Scientist: How can a small helical binder cover exposed methionine, phenylalanine and proline side chains while also accommodating the histidine, aspartates and arginine around them? That is the problem at this site on a polyhydroxyalkanoic acid system protein from Chloroflexota.

The target sequence is: MEIRRHHNMTMDAAVQLSDQILPGFIEQADDNVSNIQRQWDGNVLRFAFHIHGMNIKGTFLVTDDEIIIESELPFMARPFEGRVRSAIEQQLDIFLS

The starting minibinder is: NKFKLKKMSKKDKKTYYKRRISSLKDSKEYLKEMLEYAEKMLKKLPDTEENRAKREEVKNVIRNTKKDIKSTSRKLRRTIAALLALS

Predicted starting complex, target first:
């Protein structure tokens, strides 16, 4: 699964915003999330968490004009990819508005 | 920009709780769909060594989804009670 959004911010502002998106998404997912890990490697945020018995991992790539989110969903989550995509896109649009 | 929650009237608190309740109901419905899917998937996976790892993954989803439904149901009841207390 890949999600892209254009941004008109500085690189530093986009990095700061990306670091806040996962906590915002967790608030919307209503506290059923645990084992949250996140680590920056330059302009790449690597994240992992546990939800509903599944381990989710992925990356935010921040460029000078885009935020790119990538995650390989486990097979049990694949039928629900459309809902997961919409939820993430909604959070991105809130932060980028 | 808007200080939406700065001076919340009783009406604004009711709106917040109503939105919270709607979100919890949506989450609960999503979890029920996931549980139903996972239970159907387990029935379709023969109990063979080839399927052992996949079956354990599905069983784990079933267990955790049931737990999360119970947790979400408790939160929903608490939030409804909080809304009613504003009356």
């Amino acid at each position: 699964m890949e999600i892209r959004r254009h941004h008109n911010m500085t690189m530093d502002a986009a990095v700061q915003l990306s670091d806040q998106i996962l906590p915002g998404f967790i608030e919307q997912a209503d506290d059923n999330v645990s084992n949250i890990q996140r680590q920056w490697d330059g302009n790449v945020l690597r994240f992992a968490f546990h939800i509903h018995g599944m381990n989710i991992k992925g990356t935010f790539l921040v460029t000078d004009d885009e935020i790119i989110i990538e995650s390989e969903l486990p097979f049990m989550a694949r039928p629900f990819e459309g809902r997961v995509r919409s939820a993430i896109e909604q959070q991105l649009d809130i932060f980028l508005s | 920009n808007k200080f939406k929650l700065k001076k919340m009237s009783k009406k604004d608190k009711k709106t917040y709780y109503k939105r919270r309740i709607s979100s919890l109901k949506d989450s609960k419905e999503y979890l029920k769909e996931m549980l139903e899917y996972a239970e159907k998937m387990l029935k379709k996976l023969p109990d063979t060594e080839e399927n052992r790892a996949k079956r354990e993954e599905v069983k784990n989803v079933i267990r955790n989804t049931k737990k999360d439904i119970k947790s979400t149901s408790r939160k929903l009841r608490r939030t409804i009670a909080a809304l009613l207390a504003l009356s």

Colleague: The binder approaches with its second and third helices. They face the target's nonpolar Phe75, Met76, Pro79 and Phe80, the neighboring Arg83, and loops carrying His52 and Asp30. However plausible they look, all the structures and binding effects here are predictions, not measurements.

Scientist: What happens with L31H+Y37L in the binder?

Colleague: Computed binding drops sharply. Originally, the binder's Leu31 rests against target His52, and its Tyr37 covers target Met76, Pro79 and Phe80. One position becomes more polar and the other loses its broad ring, so either could weaken the packing. The variant has no reliable modelled placement to settle which.

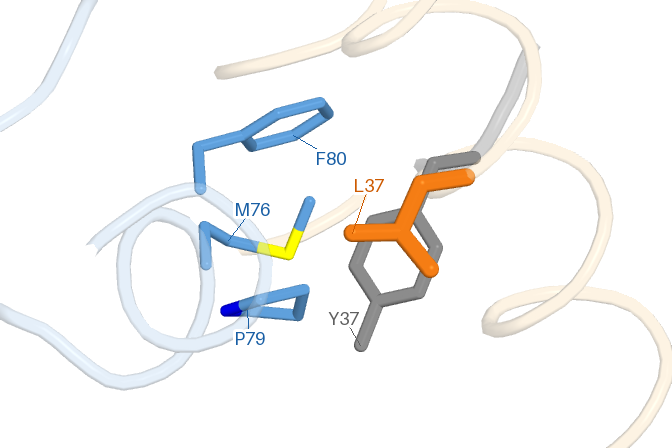
Y37L near target Met76, Pro79 and Phe80, with the old side chain gray, the new one orange and target residues blue. Each close-up shows one of several predicted models, with close polar atoms joined by dashes; the text goes by what most predictions agree on, which may be fewer bonds.

Scientist: And Y30L+K54D?

Colleague: Predicted affinity hardly changes, so the starting design stays. The binder's Leu30 touches target Phe80 and Arg83 as the tyrosine does, suggesting that a ring is optional here. Its Asp54 gives up the lysine's contact with target Phe75, and its Met34 slips off target Met54, at no evident net cost.

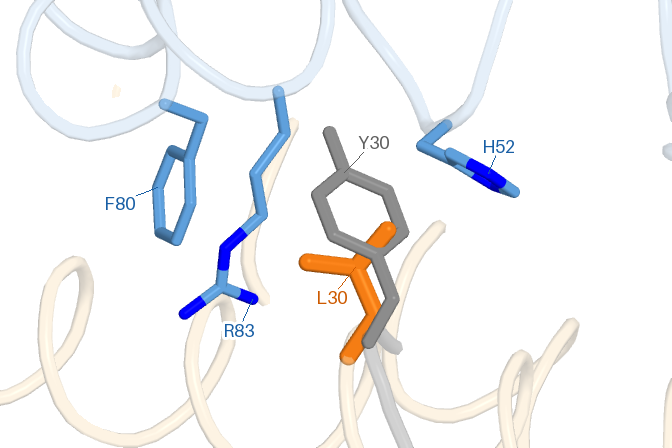
Y30L beside target His52, Phe80 and Arg83.

Scientist: What does Y37K+N60F do?

Colleague: It is predicted to destabilize the complex severely, and no dependable pose emerges. Lysine puts a charge where the binder's Tyr37 meets nonpolar target surface. Phenylalanine cannot make the hydrogen bond from binder Asn60 to the backbone of target Gly53. Both are plausible costs.

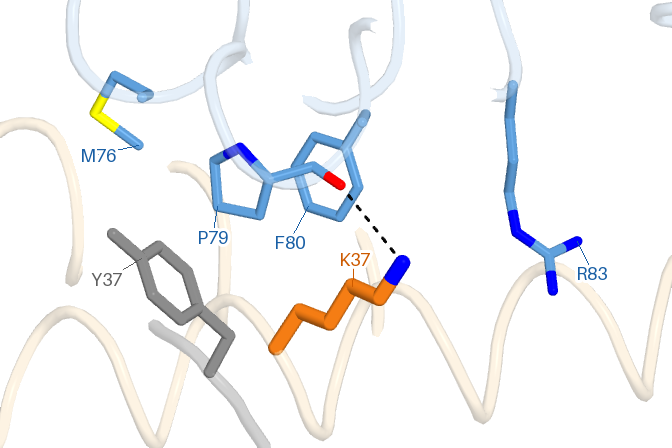
Y37K with target Met76, Pro79, Phe80 and Arg83.

Scientist: How does L24I+V61Q compare?

Colleague: It scores far below the starting design. The binder's Leu24 only grazes target Asp30, whereas its Val61 sits against target Met76. I suspect the longer, polar glutamine suits that greasy contact poorly, but the mutations come together and the new arrangement is uncertain.

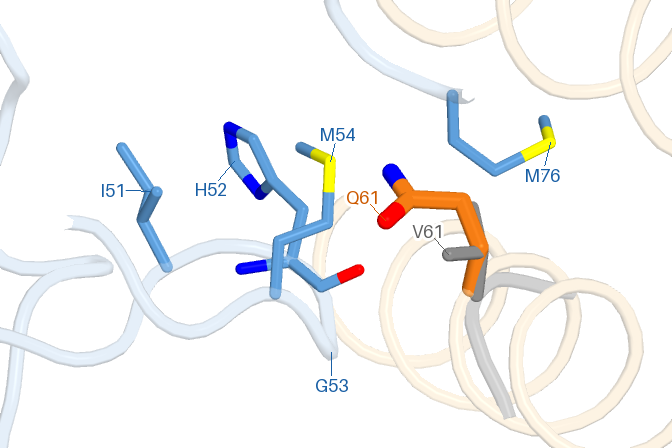
V61Q laid onto the earlier design's pose, near target Ile51, His52, Gly53, Met54 and Met76.

Scientist: What about Y37F+D68S?

Colleague: This pair is expected to reduce affinity. Binder position 37 keeps its ring and loses only the hydroxyl. The binder's Asp68 lies against target Asn32 and His52 and hydrogen-bonds to the histidine, which a shorter serine may not reach. Without a trustworthy pose, neither mutation can be cleared.

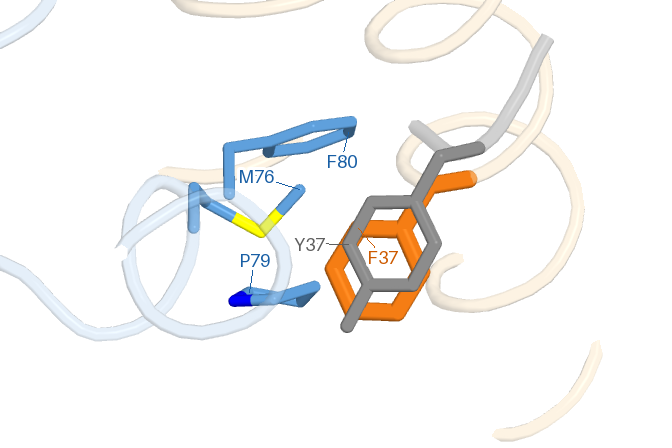
Y37F next to target Met76, Pro79 and Phe80.

Scientist: Where does R20Y+N64S land?

Colleague: About level with the start in computed binding, so it is not kept. Binder Arg20's salt bridge to target Asp30 becomes a glancing tyrosine contact. Binder Ser64 still touches target His52 but loses the asparagine's contact with Gly53, and binder Asn60's hydrogen bond to that glycine also goes. These polar links appear dispensable here.

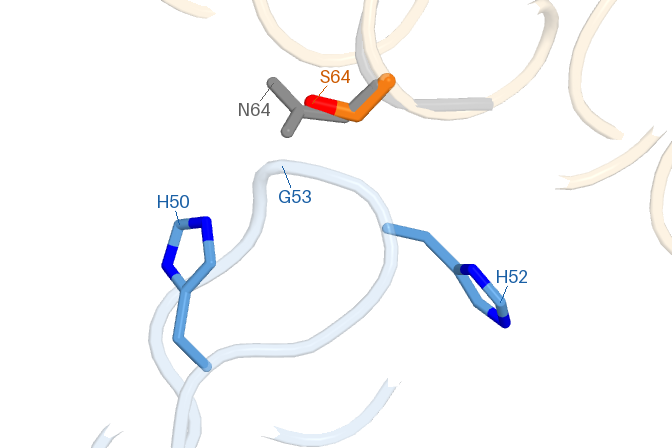
N64S alongside target His50, His52 and Gly53.

Scientist: What is the result of M34Q+E57F?

Colleague: The variant is predicted to bind more weakly, with no clear docking position. The binder's Met34 nestles among target His52, Met54 and Phe80, where glutamine's amide might shed water without finding a partner. Binder Glu57 leans on target Phe75, and a rigid ring may fit differently there.

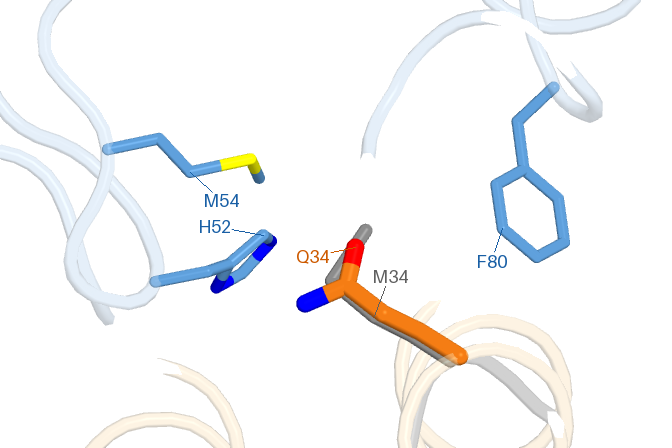
M34Q among target His52, Met54 and Phe80.

Scientist: And M34N+N60Y?

Colleague: Computed binding goes down steeply. Asparagine is both polar and shorter than the binder's Met34, so it may leave a gap by target Met54 and Phe80. Tyrosine meanwhile replaces the binder amide that bonds to target Gly53's backbone. The pose is too uncertain to test either explanation.

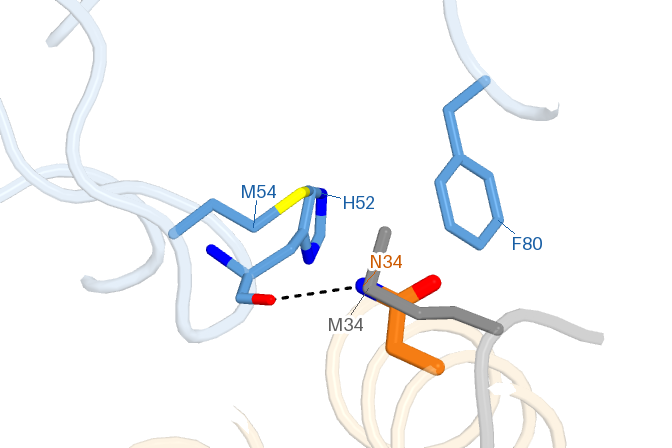
M34N facing target His52, Met54 and Phe80.

Scientist: How does Y30F+M34L fare?

Colleague: It is expected to enhance affinity and becomes the best design so far, so both mutations carry forward. The binder's Phe30 keeps contact with target Phe80 but lets go of Arg83. Its Leu34 holds target His52 and Phe80 but no longer reaches Met54. Lost contacts alone do not explain a gain. Perhaps the ring is easier to bury without its hydroxyl, or leucine sacrifices less flexibility than methionine on binding.

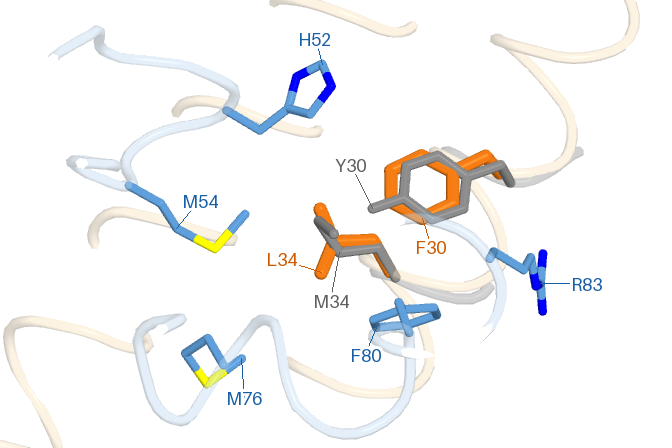
M34L and Y30F with target His52, Met54, Met76, Phe80 and Arg83.

Scientist: From that design, what does L34M+V61L give?

Colleague: A much weaker predicted complex, with no credible placement. Binder Leu34, which contacts target His52 and Phe80, reverts to a methionine that the starting design accommodates. That directs suspicion toward binder position 61, where leucine may be the wrong shape against target Met76. This step does not isolate it, though.

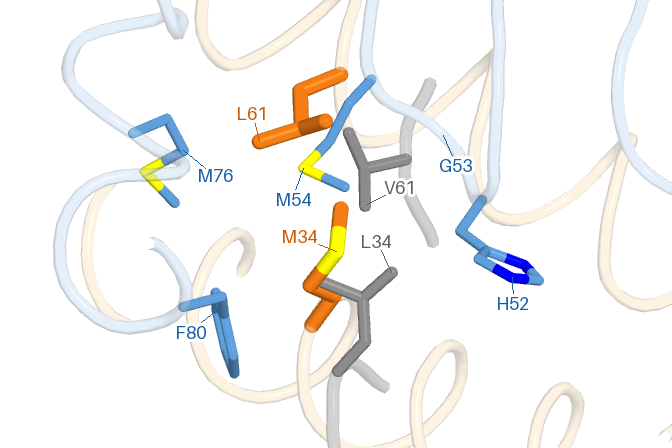
L34M and V61L near target His52, Gly53, Met54, Met76 and Phe80.

Scientist: What about R20N+F30R?

Colleague: It scores below the best design so far. In this background, binder position 20 has no lasting target contact as either arginine or asparagine. Binder Arg30 loses the phenylalanine's packing on target Phe80 and merely brushes Arg83. Trading a nonpolar contact for neighboring positive charges is the likelier cost.

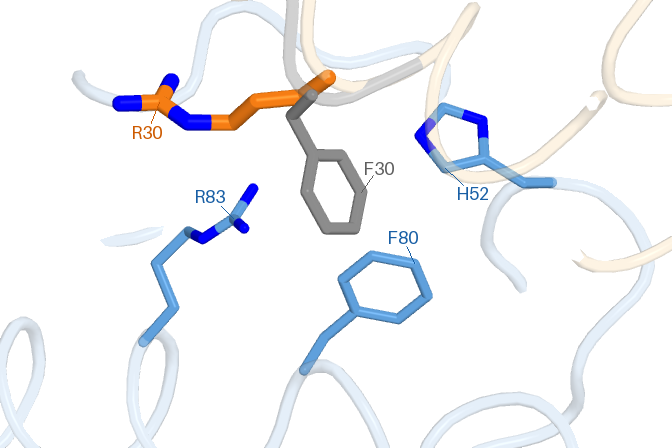
F30R beside target His52, Phe80 and Arg83.

Scientist: What comes of S27L+K75S?

Colleague: This variant is predicted to bind more tightly, and it takes over as the best design so far. The binder's Ser27 has no stable target partner, whereas Leu27 reaches target Ala29. Binder Ser75 exchanges the lysine's salt bridge to target Asp31 for a hydrogen bond to Asp30, and binder Leu24 now settles against that same Asp30. A closer fit along this loop may explain the gain, though the credit cannot be divided.

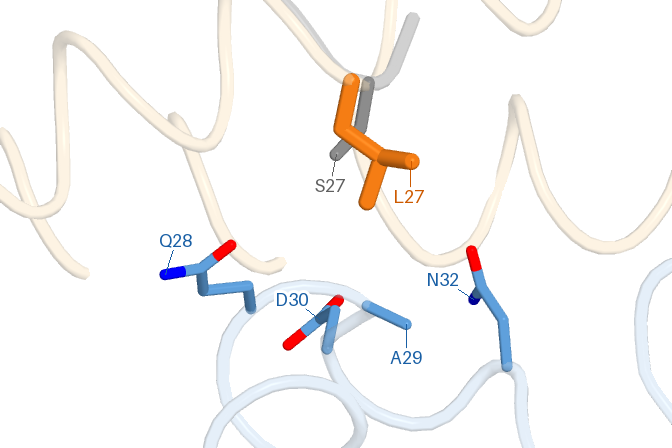
S27L by target Gln28, Ala29, Asp30 and Asn32.

Scientist: With those in place, what does E57G+T65A do?

Colleague: Computed binding stays about the same, and the pair is not adopted. Binder position 57 now makes no persistent target contact, as glutamate or glycine. Alanine removes only binder Thr65's faint touch on target His52. Both seem peripheral, although glycine generally makes a helix less stable.

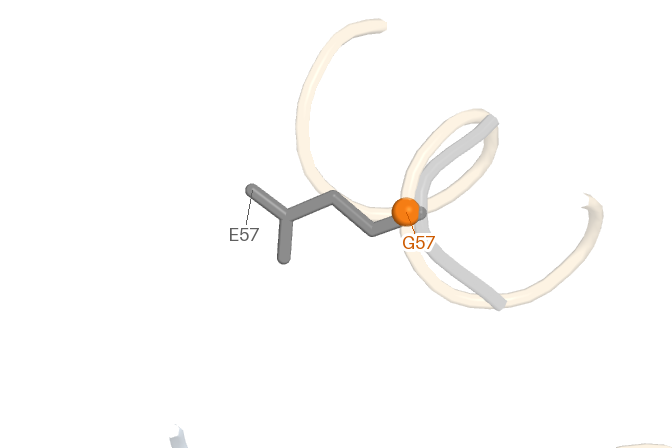
E57G, with no target residue close enough to be drawn.

Scientist: And E33D+T65A?

Colleague: Expected affinity is essentially unchanged, so the best design so far stands. The binder's Asp33 preserves the glutamate's salt bridge to target Arg83 and also packs against it, while its Ala65 again sits clear of the target. Either acid appears able to serve that arginine.

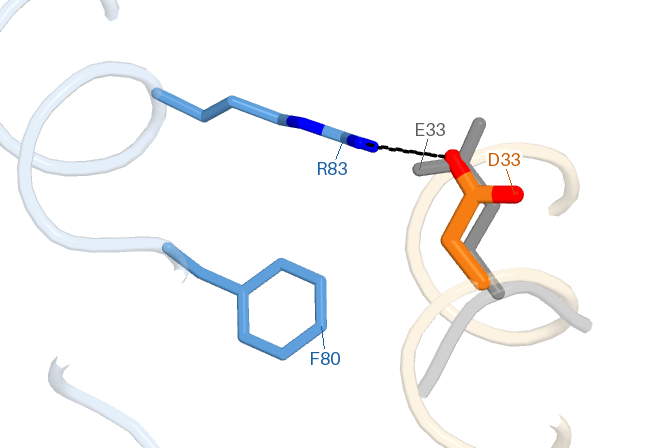
E33D near target Phe80 and Arg83.

Scientist: What happens with E33D+V58Y?

Colleague: Computed binding goes down. Binder Asp33 keeps the salt bridge and touches target Phe80 as well as Arg83. The binder's Val58 contacts both target Phe75 and Met76, but Tyr58 retains only Met76, and binder Lys54 also loses Phe75. A new hydrogen bond from binder Tyr16 to target Glu27 evidently does not compensate. Since E33D seems tolerated in the previous step, the bulky Tyr58 is the likelier cause.

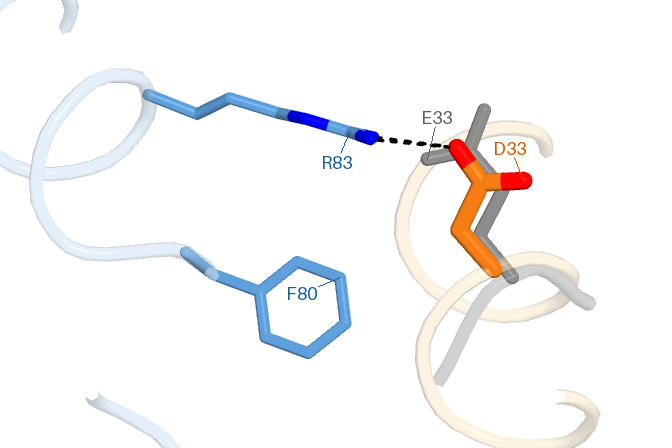
E33D with target Phe80 and Arg83.

Scientist: How about L31Q+L34R?

Colleague: It is predicted to destabilize the complex greatly, leaving no convincing pose. Both binder leucines lie against target His52, and Leu34 also meets Phe80. An amide and a positive charge would be costly to bury there, which fits the earlier steps that put polar residues at these positions.

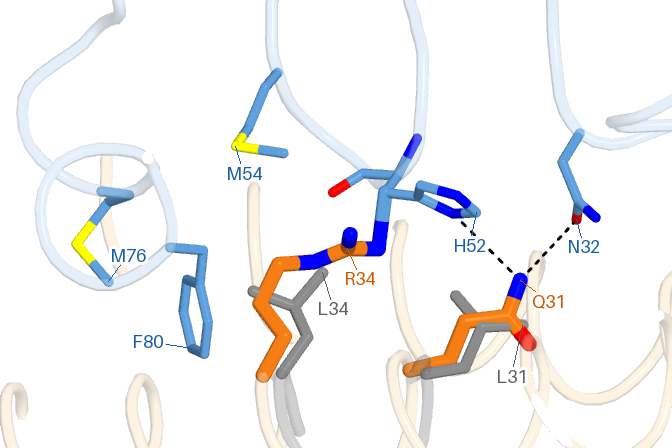
L34R and L31Q near target Asn32, His52, Met54, Met76 and Phe80.

Scientist: And N1S+D68E?

Colleague: Predicted affinity falls. Binder Ser1 loses the asparagine's marginal contact with target Glu27. Binder Glu68 keeps the aspartate's interactions with target Asn32 and His52 and adds a hydrogen bond to the histidine's backbone. Elsewhere, binder Phe30 gains target His52 and binder Val61 gains target Met54, while binder Asn60 loses its bond to target Gly53. The contacts do not readily explain the decline.

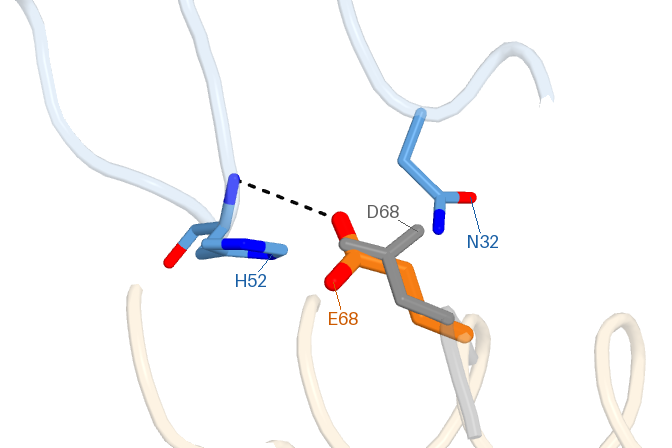
D68E beside target Asn32 and His52.

Scientist: Which design comes out best overall?

Colleague: The one carrying S27L+Y30F+M34L+K75S. It scores far above the start, and its interface is modelled with confidence.

Its sequence is: NKFKLKKMSKKDKKTYYKRRISSLKDLKEFLKELLEYAEKMLKKLPDTEENRAKREEVKNVIRNTKKDIKSTSRSLRRTIAALLALS

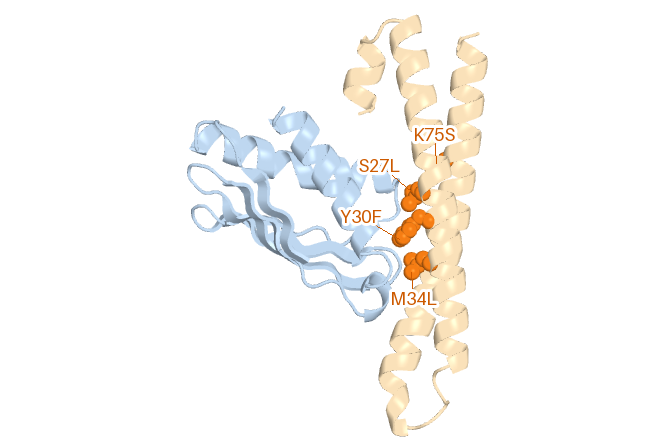
The whole final complex, with the target pale blue, the binder pale orange and side chains that differ from the start as orange spheres.

Scientist: So what does this target want from a binder?

Colleague: The predictions favor a closely fitted nonpolar center. On the binder's second helix, that means Phe30, Leu31 and Leu34 against target His52 and Phe80, with Tyr37 spanning target Met76, Pro79 and Phe80. On its third helix, compact valines at 58 and 61 meet target Met76, with Val58 also reaching Phe75.

Around that center, they favor keeping an acid at binder position 33 for target Arg83 and an aspartate at 68 for target His52. Binder Leu27 and Ser75 together suit the target loop at Ala29 and Asp30. Binder positions 20, 57, 64 and 65 look more forgiving.

The predictions argue against added charge or polarity at binder positions 30, 31, 34 and 37, larger side chains at 58 and 61, and assuming that extra contacts mean tighter binding. Every step changes a pair of residues, so each single-position preference remains an inference.